# Editing a minibinder against Ostreococcus prefoldin

A single tyrosine appears in this prefoldin sequence from Ostreococcus, and it sits within the site that an 88-residue minibinder was modelled to cover. The site is mostly helical, mixing hydrophobic and charged side chains, and it also takes in the loop at the end of the target chain.

Target sequence, possibly one domain of the protein: MSAPDALDLPSDGFKQFVELQAKYAESASAMKSLRQRVQQREHDRARATLTTRELTALDDCEGARLFKPLGRSFVLEDKGALVEALEATSAAATEEIEKAMARREHLSKALSDAETNLRELMNGNEALAKELQARGVI

Starting binder: SIKSKLYAALKKIIEAGDDEKADLLNEVKDFVKEYAKENKPSIEDFREDVREVLKELKKEYGKDNVVVVILAVSTILLVASEQLKKNQ

Predicted structure:
Amino acid sequence: MSAPDALDLPSDGFKQFVELQAKYAESASAMKSLRQRVQQREHDRARATLTTRELTALDDCEGARLFKPLGRSFVLEDKGALVEALEATSAAATEEIEKAMARREHLSKALSDAETNLRELMNGNEALAKELQARGVI
Amino acid sequence: SIKSKLYAALKKIIEAGDDEKADLLNEVKDFVKEYAKENKPSIEDFREDVREVLKELKKEYGKDNVVVVILAVSTILLVASEQLKKNQ
């Protein structure tokens, strides 16, 4: 692999390859980060759903008030208020997951477009393939 | 061997749907980074190993079907080169 100089300037095709590579790598990294966030929000939603089911199963708490500890004191907490807060958490997680799915679709298109653009760039272009090998890129 | 592991990983990328290719690329990058860190090959030897794998993939899948592998190969060579510099 060699660095370019005044007599060995990279071709336009080589420059386009480098841009496609960077775009592909950036999009791939963003997809990994996005998947991790979706997994976290799915976990948050599942936990909220299970907690709501446990509260609802406590029928003898219907109309009763629930206390939760807060340091050395207790805070009166309505069963309905607790369920409502859990439903809000679940709705927020669902909204974030939906936004992430839309962004995932855009990233998937960027990856597909980069592959298509590279296929067109390389089509019948043995000089570019040879340049990529000579510069140690492949 | 490194060549057989690279072959298997890059083959998976060729065969994967677009949604999976990014995950598989990131897996190969992590694998190559650890390989370079632990085994400390010369960059020239590693490049030759990668070229042999690419040559075999072109034979199996045809030139048009390995285009995404060309992107992956350039990426893992950069990752290996960067890690080998850090080893010094």

The structures here were predicted, and every effect on binding comes from a computational assessment of the interface, with no experiment behind it.

In the starting design, binder helix 2 lay across the target's Y24, A28 and M31 and made salt bridges to its K32, R35 and E115. Helix 4 rested against target residues including F17, Y24, L118 and I138, while arginines on helix 3 reached the backbone near the target's C terminus. Each trial edited the best design so far, called the parent, and was compared with it.

## Trial 1: S74V

With S74V, the modelled interface deteriorated sharply. The serine, on binder helix 4, had touched the target's F17 and V137 and hydrogen-bonded to its Q21. Valine has no hydroxyl and branches close to the backbone, so crowding is one possible cause. The variant could not be placed reliably on the target, leaving no new contacts to inspect.

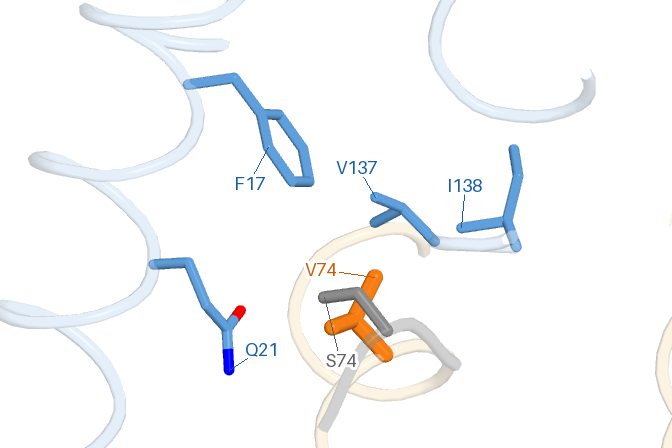
S74V near target F17, Q21, V137 and I138, with the old side chain in gray, the new one in orange and target residues in blue. Here and below, any dashes link polar atoms that lie close in one sampled model; the discussion ignores those that don't recur across predictions.

## Trial 2: L25R

L25R made the modelled interface deteriorate severely. The helix 2 leucine had rested against the target's Y24, and the arginine version had no dependable bound arrangement. A charged group probably fits poorly where a hydrocarbon side chain had covered the tyrosine, since shielding a charge from water is costly.

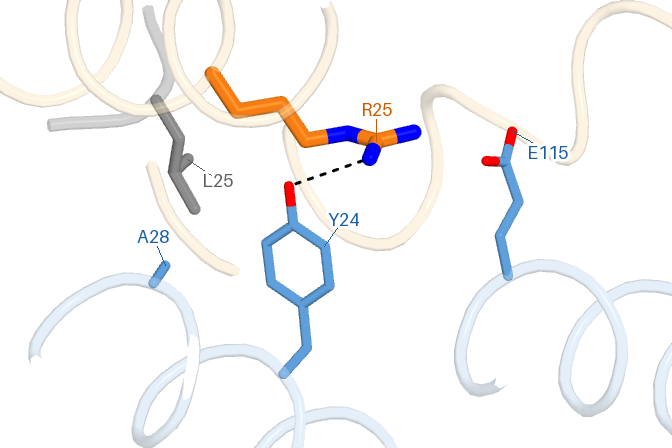
L25R beside target Y24, A28 and E115.

## Trial 3: V67I

V67I improved the modelled interface and was carried forward. On helix 4, isoleucine met the same target residues as valine, L118 and R119, while binder T75 gained a hydrogen bond to target Q21. The extra carbon may have filled the space beside the leucine and the arginine's hydrocarbon stem more fully, subtly resettling the helix.

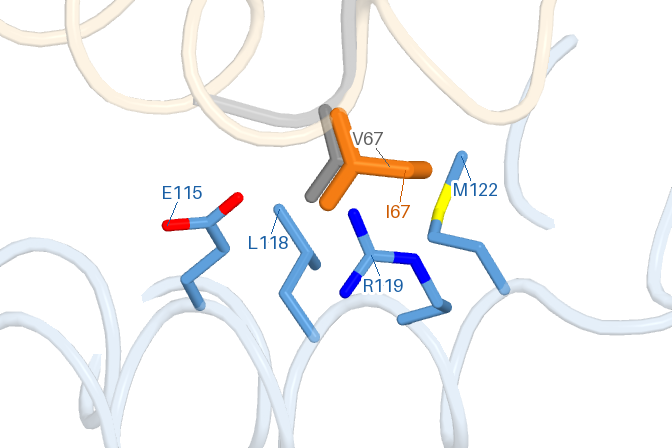
V67I among target E115, L118, R119 and M122.

## Trial 4: D64T + I70V + L78I

D64T + I70V + L78I left the modelled interface about the same, and the parent stayed. All three sit on helix 4. Position 64 lost a backbone hydrogen bond to target R119, the shorter V70 kept target F17 and L118 but no longer reached I138, and position 78 still only grazed target Q21.

Meanwhile, binder K21 gained contact with target E115, and binder S74 hydrogen-bonded to the backbone of target V137. These gains and losses may have cancelled out.

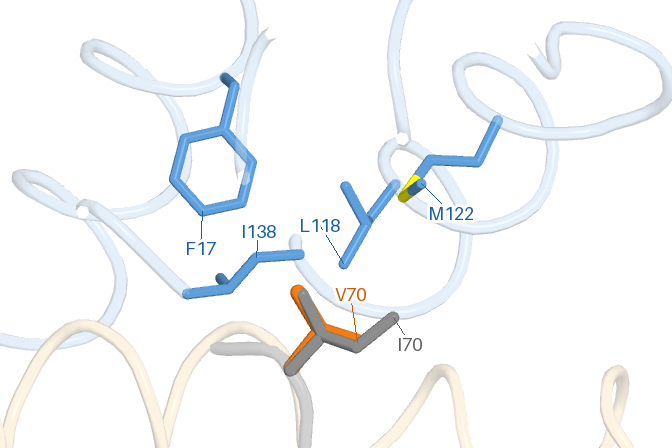
I70V with target F17, L118, M122 and I138.

## Trial 5: N26K

A large deterioration of the modelled interface followed N26K. The helix 2 asparagine had nestled against target A28 and K32, hydrogen-bonding to the A28 backbone. Lysine yielded no trustworthy complex. It may be too long to reproduce that bond, and it would bring a positive charge close to the target's K32 and R35.

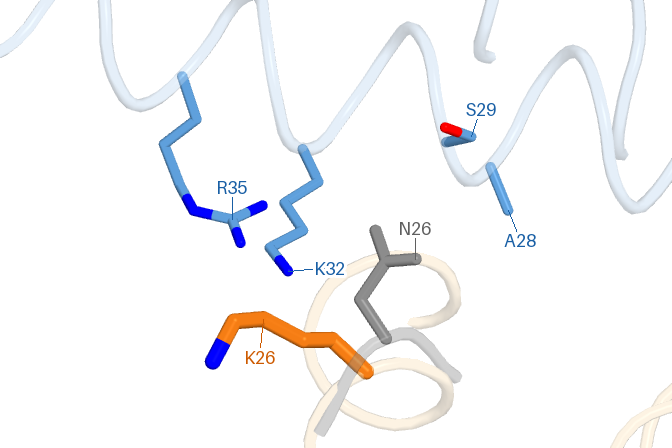
N26K next to target A28, S29, K32 and R35.

## Trial 6: D18E + L71Q + A72V

Under D18E + L71Q + A72V, the modelled interface deteriorated greatly, and the binder's placement became uncertain. In the parent, helix 2's D18 lay near the like-charged target E115, and helix 4's A72 just brushed target Y24. Its neighbour L71 was surrounded by target F17, Q21, Y24, A114 and L118. A polar amide in that largely hydrophobic pocket is the natural suspect, although the trial did not isolate it.

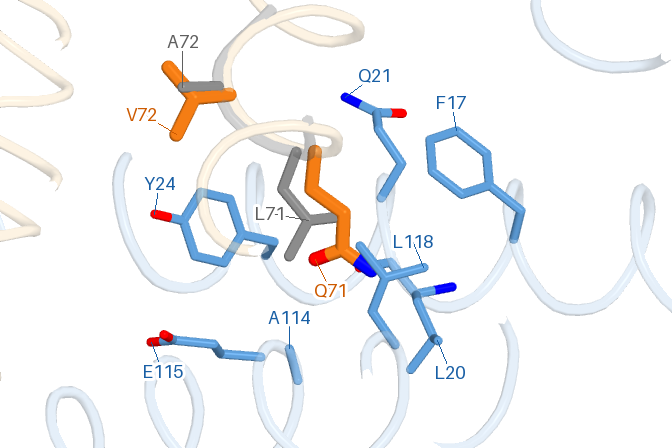
L71Q + A72V laid onto the parent's pose, with target F17, L20, Q21, Y24, A114, E115 and L118.

## Trial 7: D18I

D18I made no appreciable difference to the modelled interface and was not kept. The edit removed a negative charge near target E115 and put isoleucine against target L111 and S112, while binder K21 picked up contact with E115. These changes look favorable, so the contacts do not explain the flat result.

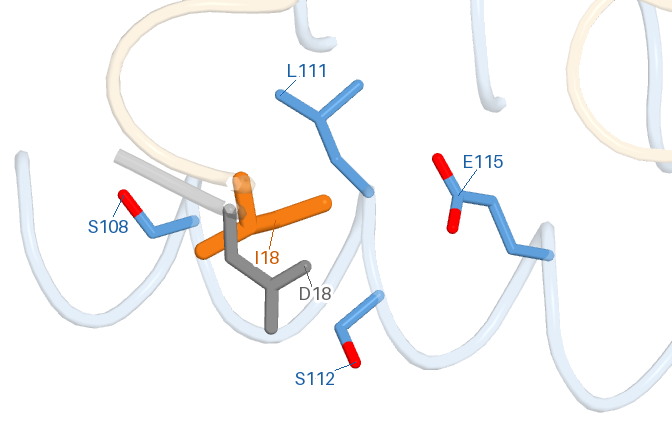
D18I alongside target S108, L111, S112 and E115.

## Trial 8: R51D + I67Y + L71F

Together, R51D + I67Y + L71F caused a steep deterioration in the modelled interface, with no reliable docking. On helix 3, R51 had hydrogen-bonded to the backbone of target Q133 and I138, a job ill suited to a short, negative aspartate. On helix 4, aromatic rings replaced two aliphatic side chains that shared target L118. Lost bonds, crowding or both could be responsible.

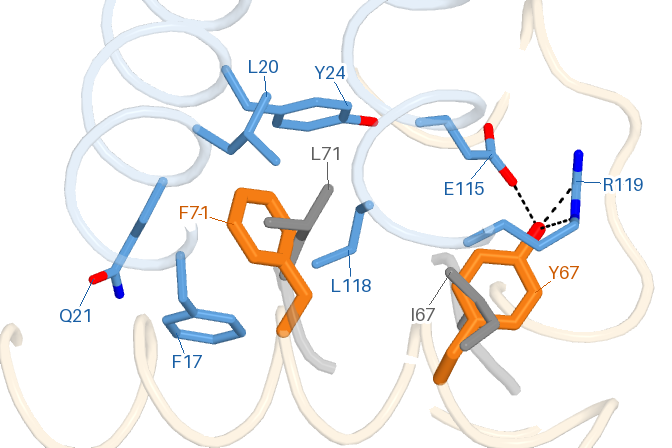
I67Y + L71F amid target F17, L20, Q21, Y24, E115, L118 and R119.

## Trial 9: L25M

After L25M, the modelled interface deteriorated. Methionine still lay against target Y24 but lost leucine's contact with A28. Elsewhere, binder I70 lost target L118, although binder S74 regained its contact with target V137 and its hydrogen bond to Q21. Taken with the arginine result, this suggests that position 25 benefits from leucine's branched shape as well as its hydrophobicity.

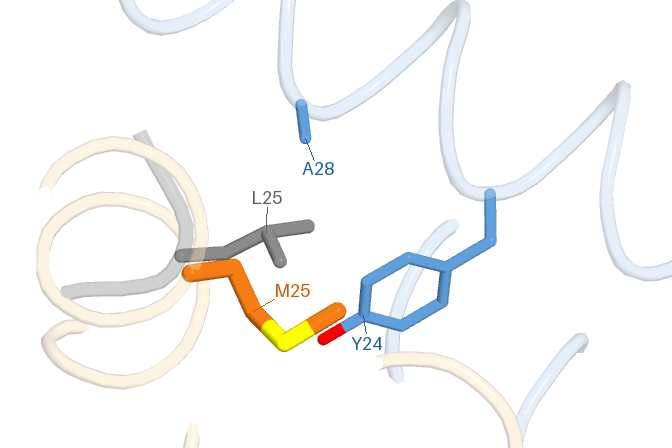
L25M beside target Y24 and A28.

## Trial 10: D18E + R47S + I70V

D18E + R47S + I70V made the modelled interface deteriorate drastically, leaving no credible bound structure. Glutamate preserved the negative charge near target E115, and valine shortened a side chain that had touched target F17, L118 and I138. Serine probably could not span the gap from helix 3 to target G136, whose backbone R47 had hydrogen-bonded. Since I70V was tolerated in trial 4, suspicion leans toward the other edits, but neither was tested alone.

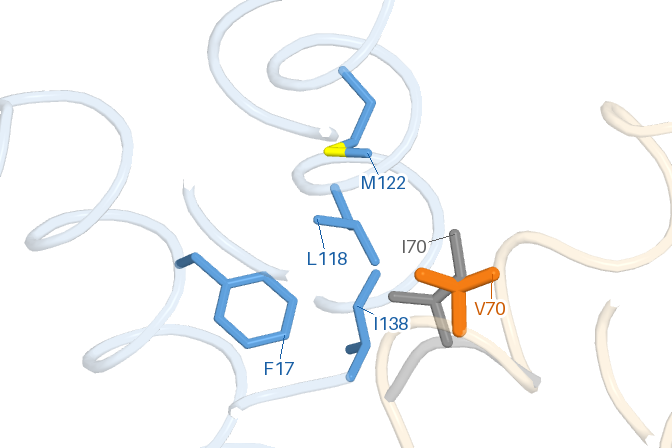
I70V superimposed on the parent's pose, with target F17, L118, M122 and I138.

## Trial 11: L71I

L71I only moved a branch point, yet the modelled interface deteriorated. Isoleucine retained target Y24 and L118 but gave up F17, Q21 and A114, and binder D64 lost its backbone hydrogen bond to target R119. The pocket appears to select for shape, with leucine's forked tip reaching walls that its isomer missed.

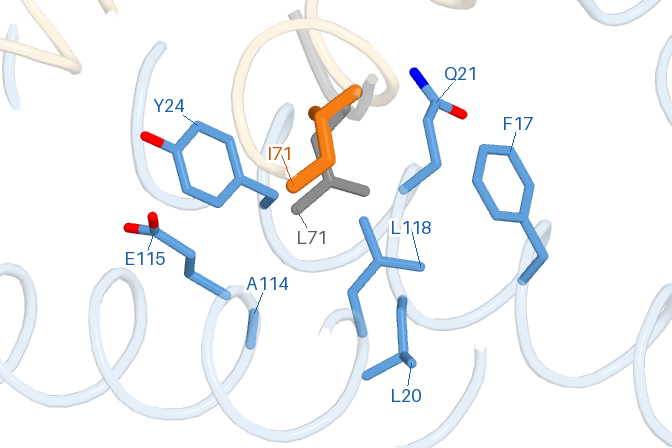
L71I surrounded by target F17, L20, Q21, Y24, A114, E115 and L118.

## Trial 12: A22V + L25S + S74M

With A22V + L25S + S74M, the modelled interface deteriorated heavily, and no convincing complex emerged. Two small binder residues grew: A22, which had faced target A28 and M31, and S74, which had touched target F17. At the same time, L25 lost most of the side chain that covered target Y24 and A28. Crowding and a new gap are both plausible, and their effects cannot be separated here.

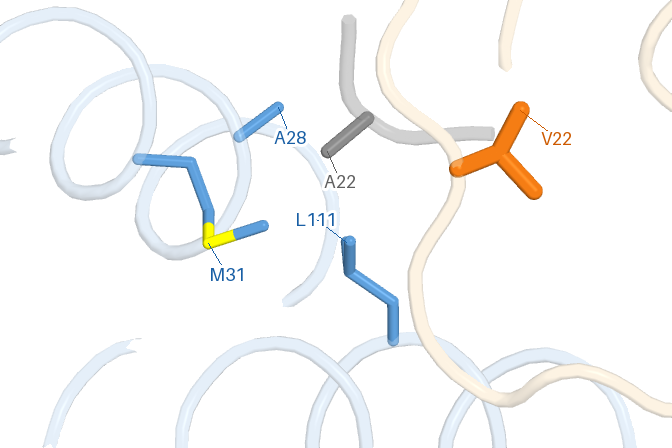
A22V laid onto the parent's pose, near target A28, M31 and L111.

## Trial 13: I43L + V68S + L78K

I43L + V68S + L78K improved the modelled interface, and this variant became the parent. Position 43, on helix 3, had no consistent target contact before or after. On helix 4, S68 kept valine's contact with target E115 but dropped Y24, and K78 skimmed target Q21 as leucine had. Binder S74 gained a hydrogen bond to the backbone of target V137.

Polar side chains may suit positions 68 and 78, given their polar neighbours on the target, but no single edit can take the credit.

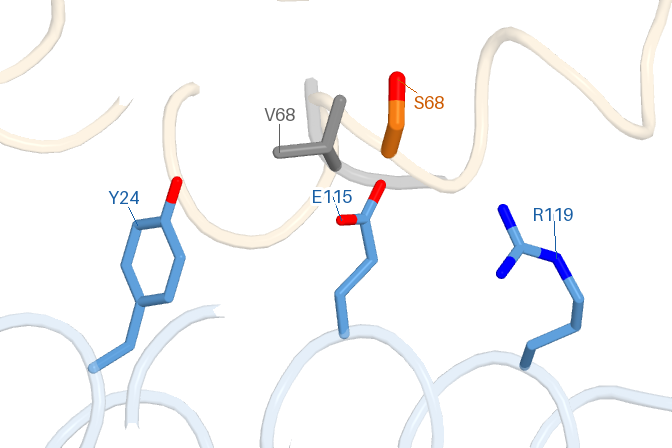
V68S with target Y24, E115 and R119.

## Trial 14: L77I

Following L77I, the modelled interface held roughly level, so leucine stayed. Either side chain on helix 4 could lean on target I138. Binder R51 lost its hydrogen bonds to the backbone of target Q133 and I138, and binder D19 lost its backbone bond to target R104, which suggests that those bonds were not essential in this setting.

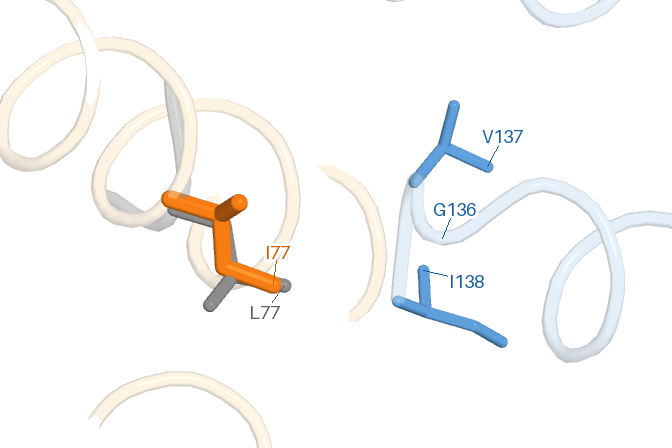
L77I beside target G136, V137 and I138.

## Trial 15: K29M

K29M left the modelled interface essentially unchanged and was set aside. The helix 2 lysine had hydrogen-bonded to target S29, whereas methionine found no lasting partner. Such a bond may be worth little when water can satisfy both groups instead.

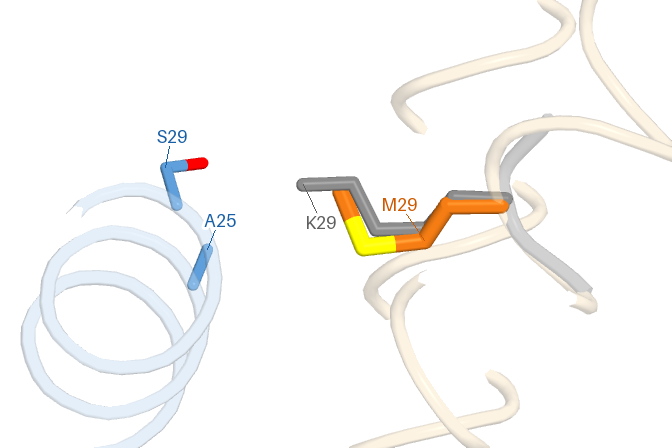
K29M near target A25 and S29.

## Trial 16: I14V + D18I + K86A

I14V + D18I + K86A had little net effect on the modelled interface, and the parent was retained. Positions 14, on helix 1, and 86, on helix 4, made no persistent target contact in either form. I18 traded aspartate's backbone hydrogen bond to target S108 for packing against L111 and S112.

Other contacts reshuffled: binder D19 switched its hydrogen bonding from target R104 to S108, target A28 met binder A22 in place of L25 and N26, and binder I67 reached target E115. As in trial 7, a hydrophobic residue at 18 brought no evident benefit.

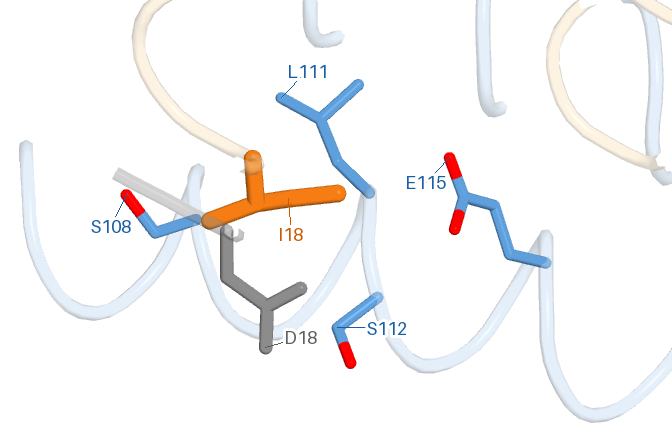
D18I with target S108, L111, S112 and E115.

## Trial 17: V73D

V73D produced a major deterioration in the modelled interface. The helix 4 valine had rested on I138, the last residue of the target chain, and the aspartate variant could not be positioned with confidence. A carboxylate is probably a poor partner for that hydrophobic side chain, and it might also be repelled by the chain's terminal carboxylate.

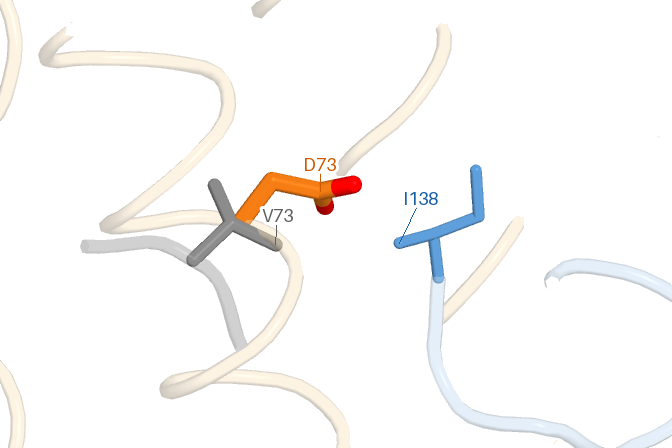
V73D next to target I138.

## Trial 18: S74A

With S74A, the modelled interface stayed much as it was, and the edit was not adopted. Alanine kept the contact with target F17 but lost the hydrogen bond to the V137 backbone, and binder D19 lost its bond to target R104. The hydroxyl therefore seems dispensable. Valine's result in trial 1, though on an earlier parent, more likely reflected bulk or branching.

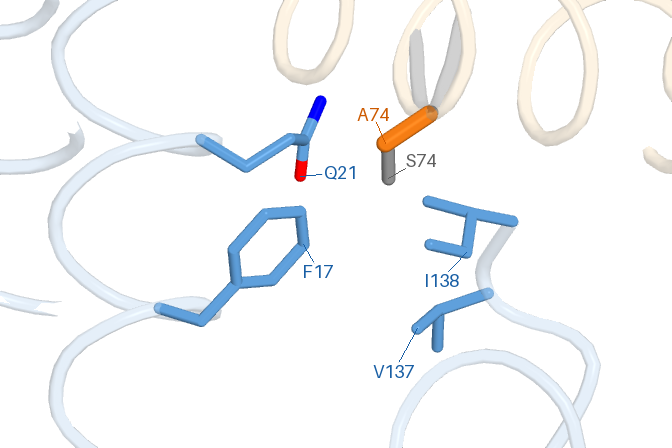
S74A among target F17, Q21, V137 and I138.

## Trial 19: S74A + L77I + S81Q

S74A + L77I + S81Q neither clearly improved the modelled interface nor made it deteriorate, so the parent remained. Along helix 4, A74 still touched target F17, I77 still met target I138, and position 81 stayed without a regular partner. Binder S68 lost contact with target E115. Two edits tolerated separately were thus also tolerated in this combination.

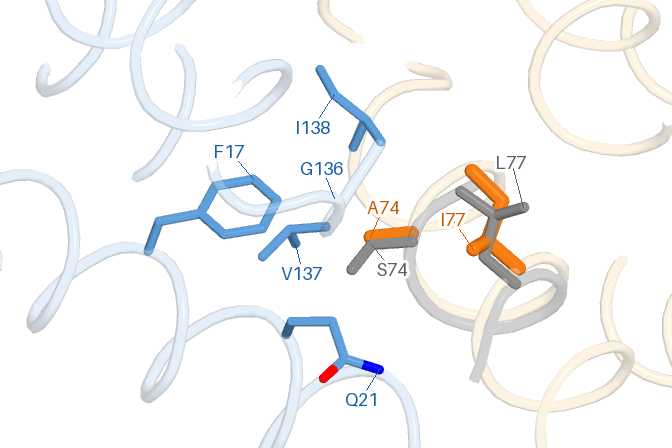
S74A + L77I with target F17, Q21, G136, V137 and I138.

## The resulting design: I43L + V67I + V68S + L78K

The best design came from trial 13 and included V67I from trial 3. Its modelled interface was greatly improved over the start and was predicted with confidence.

Final binder: SIKSKLYAALKKIIEAGDDEKADLLNEVKDFVKEYAKENKPSLEDFREDVREVLKELKKEYGKDNVISVILAVSTILKVASEQLKKNQ

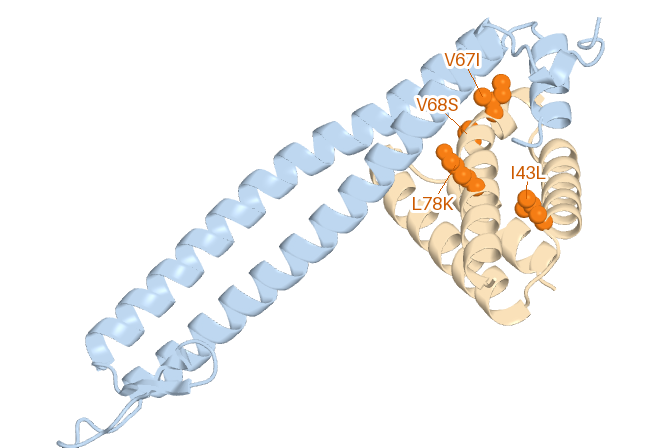
The whole final complex, with the target in pale blue, the binder in pale orange and side chains that differ from the start as orange spheres.

## What this target wants from a binder

The predictions favor a closely fitted hydrophobic centre. Leucine did best at binder position 71, among target F17, Y24 and L118, and at 25, against target Y24 and A28. Even conservative replacements fell short at both. Isoleucine was preferred to valine at 67, beside target L118 and R119. Hydrophobic residues at 73 and 77 covered target I138, with either leucine or isoleucine serving at 77, while position 74 appears to need something as small as serine or alanine.

Around that centre, the predictions favor keeping binder N26 against the backbone of target A28. The best design also retained salt bridges from binder K21, D23 and D30 to target E115, R35 and K32, respectively, and backbone hydrogen bonds made by R47 and R51, though none of these binder residues was edited alone. L43, S68 and K78 are supported only as a set, and positions 18 and 29 tolerated hydrophobic replacements without gain.

The models argue against a charge at binder position 25 or 73, lysine at 26, added bulk at 74 and any assumption that one hydrophobic side chain can stand in for another at 25 or 71.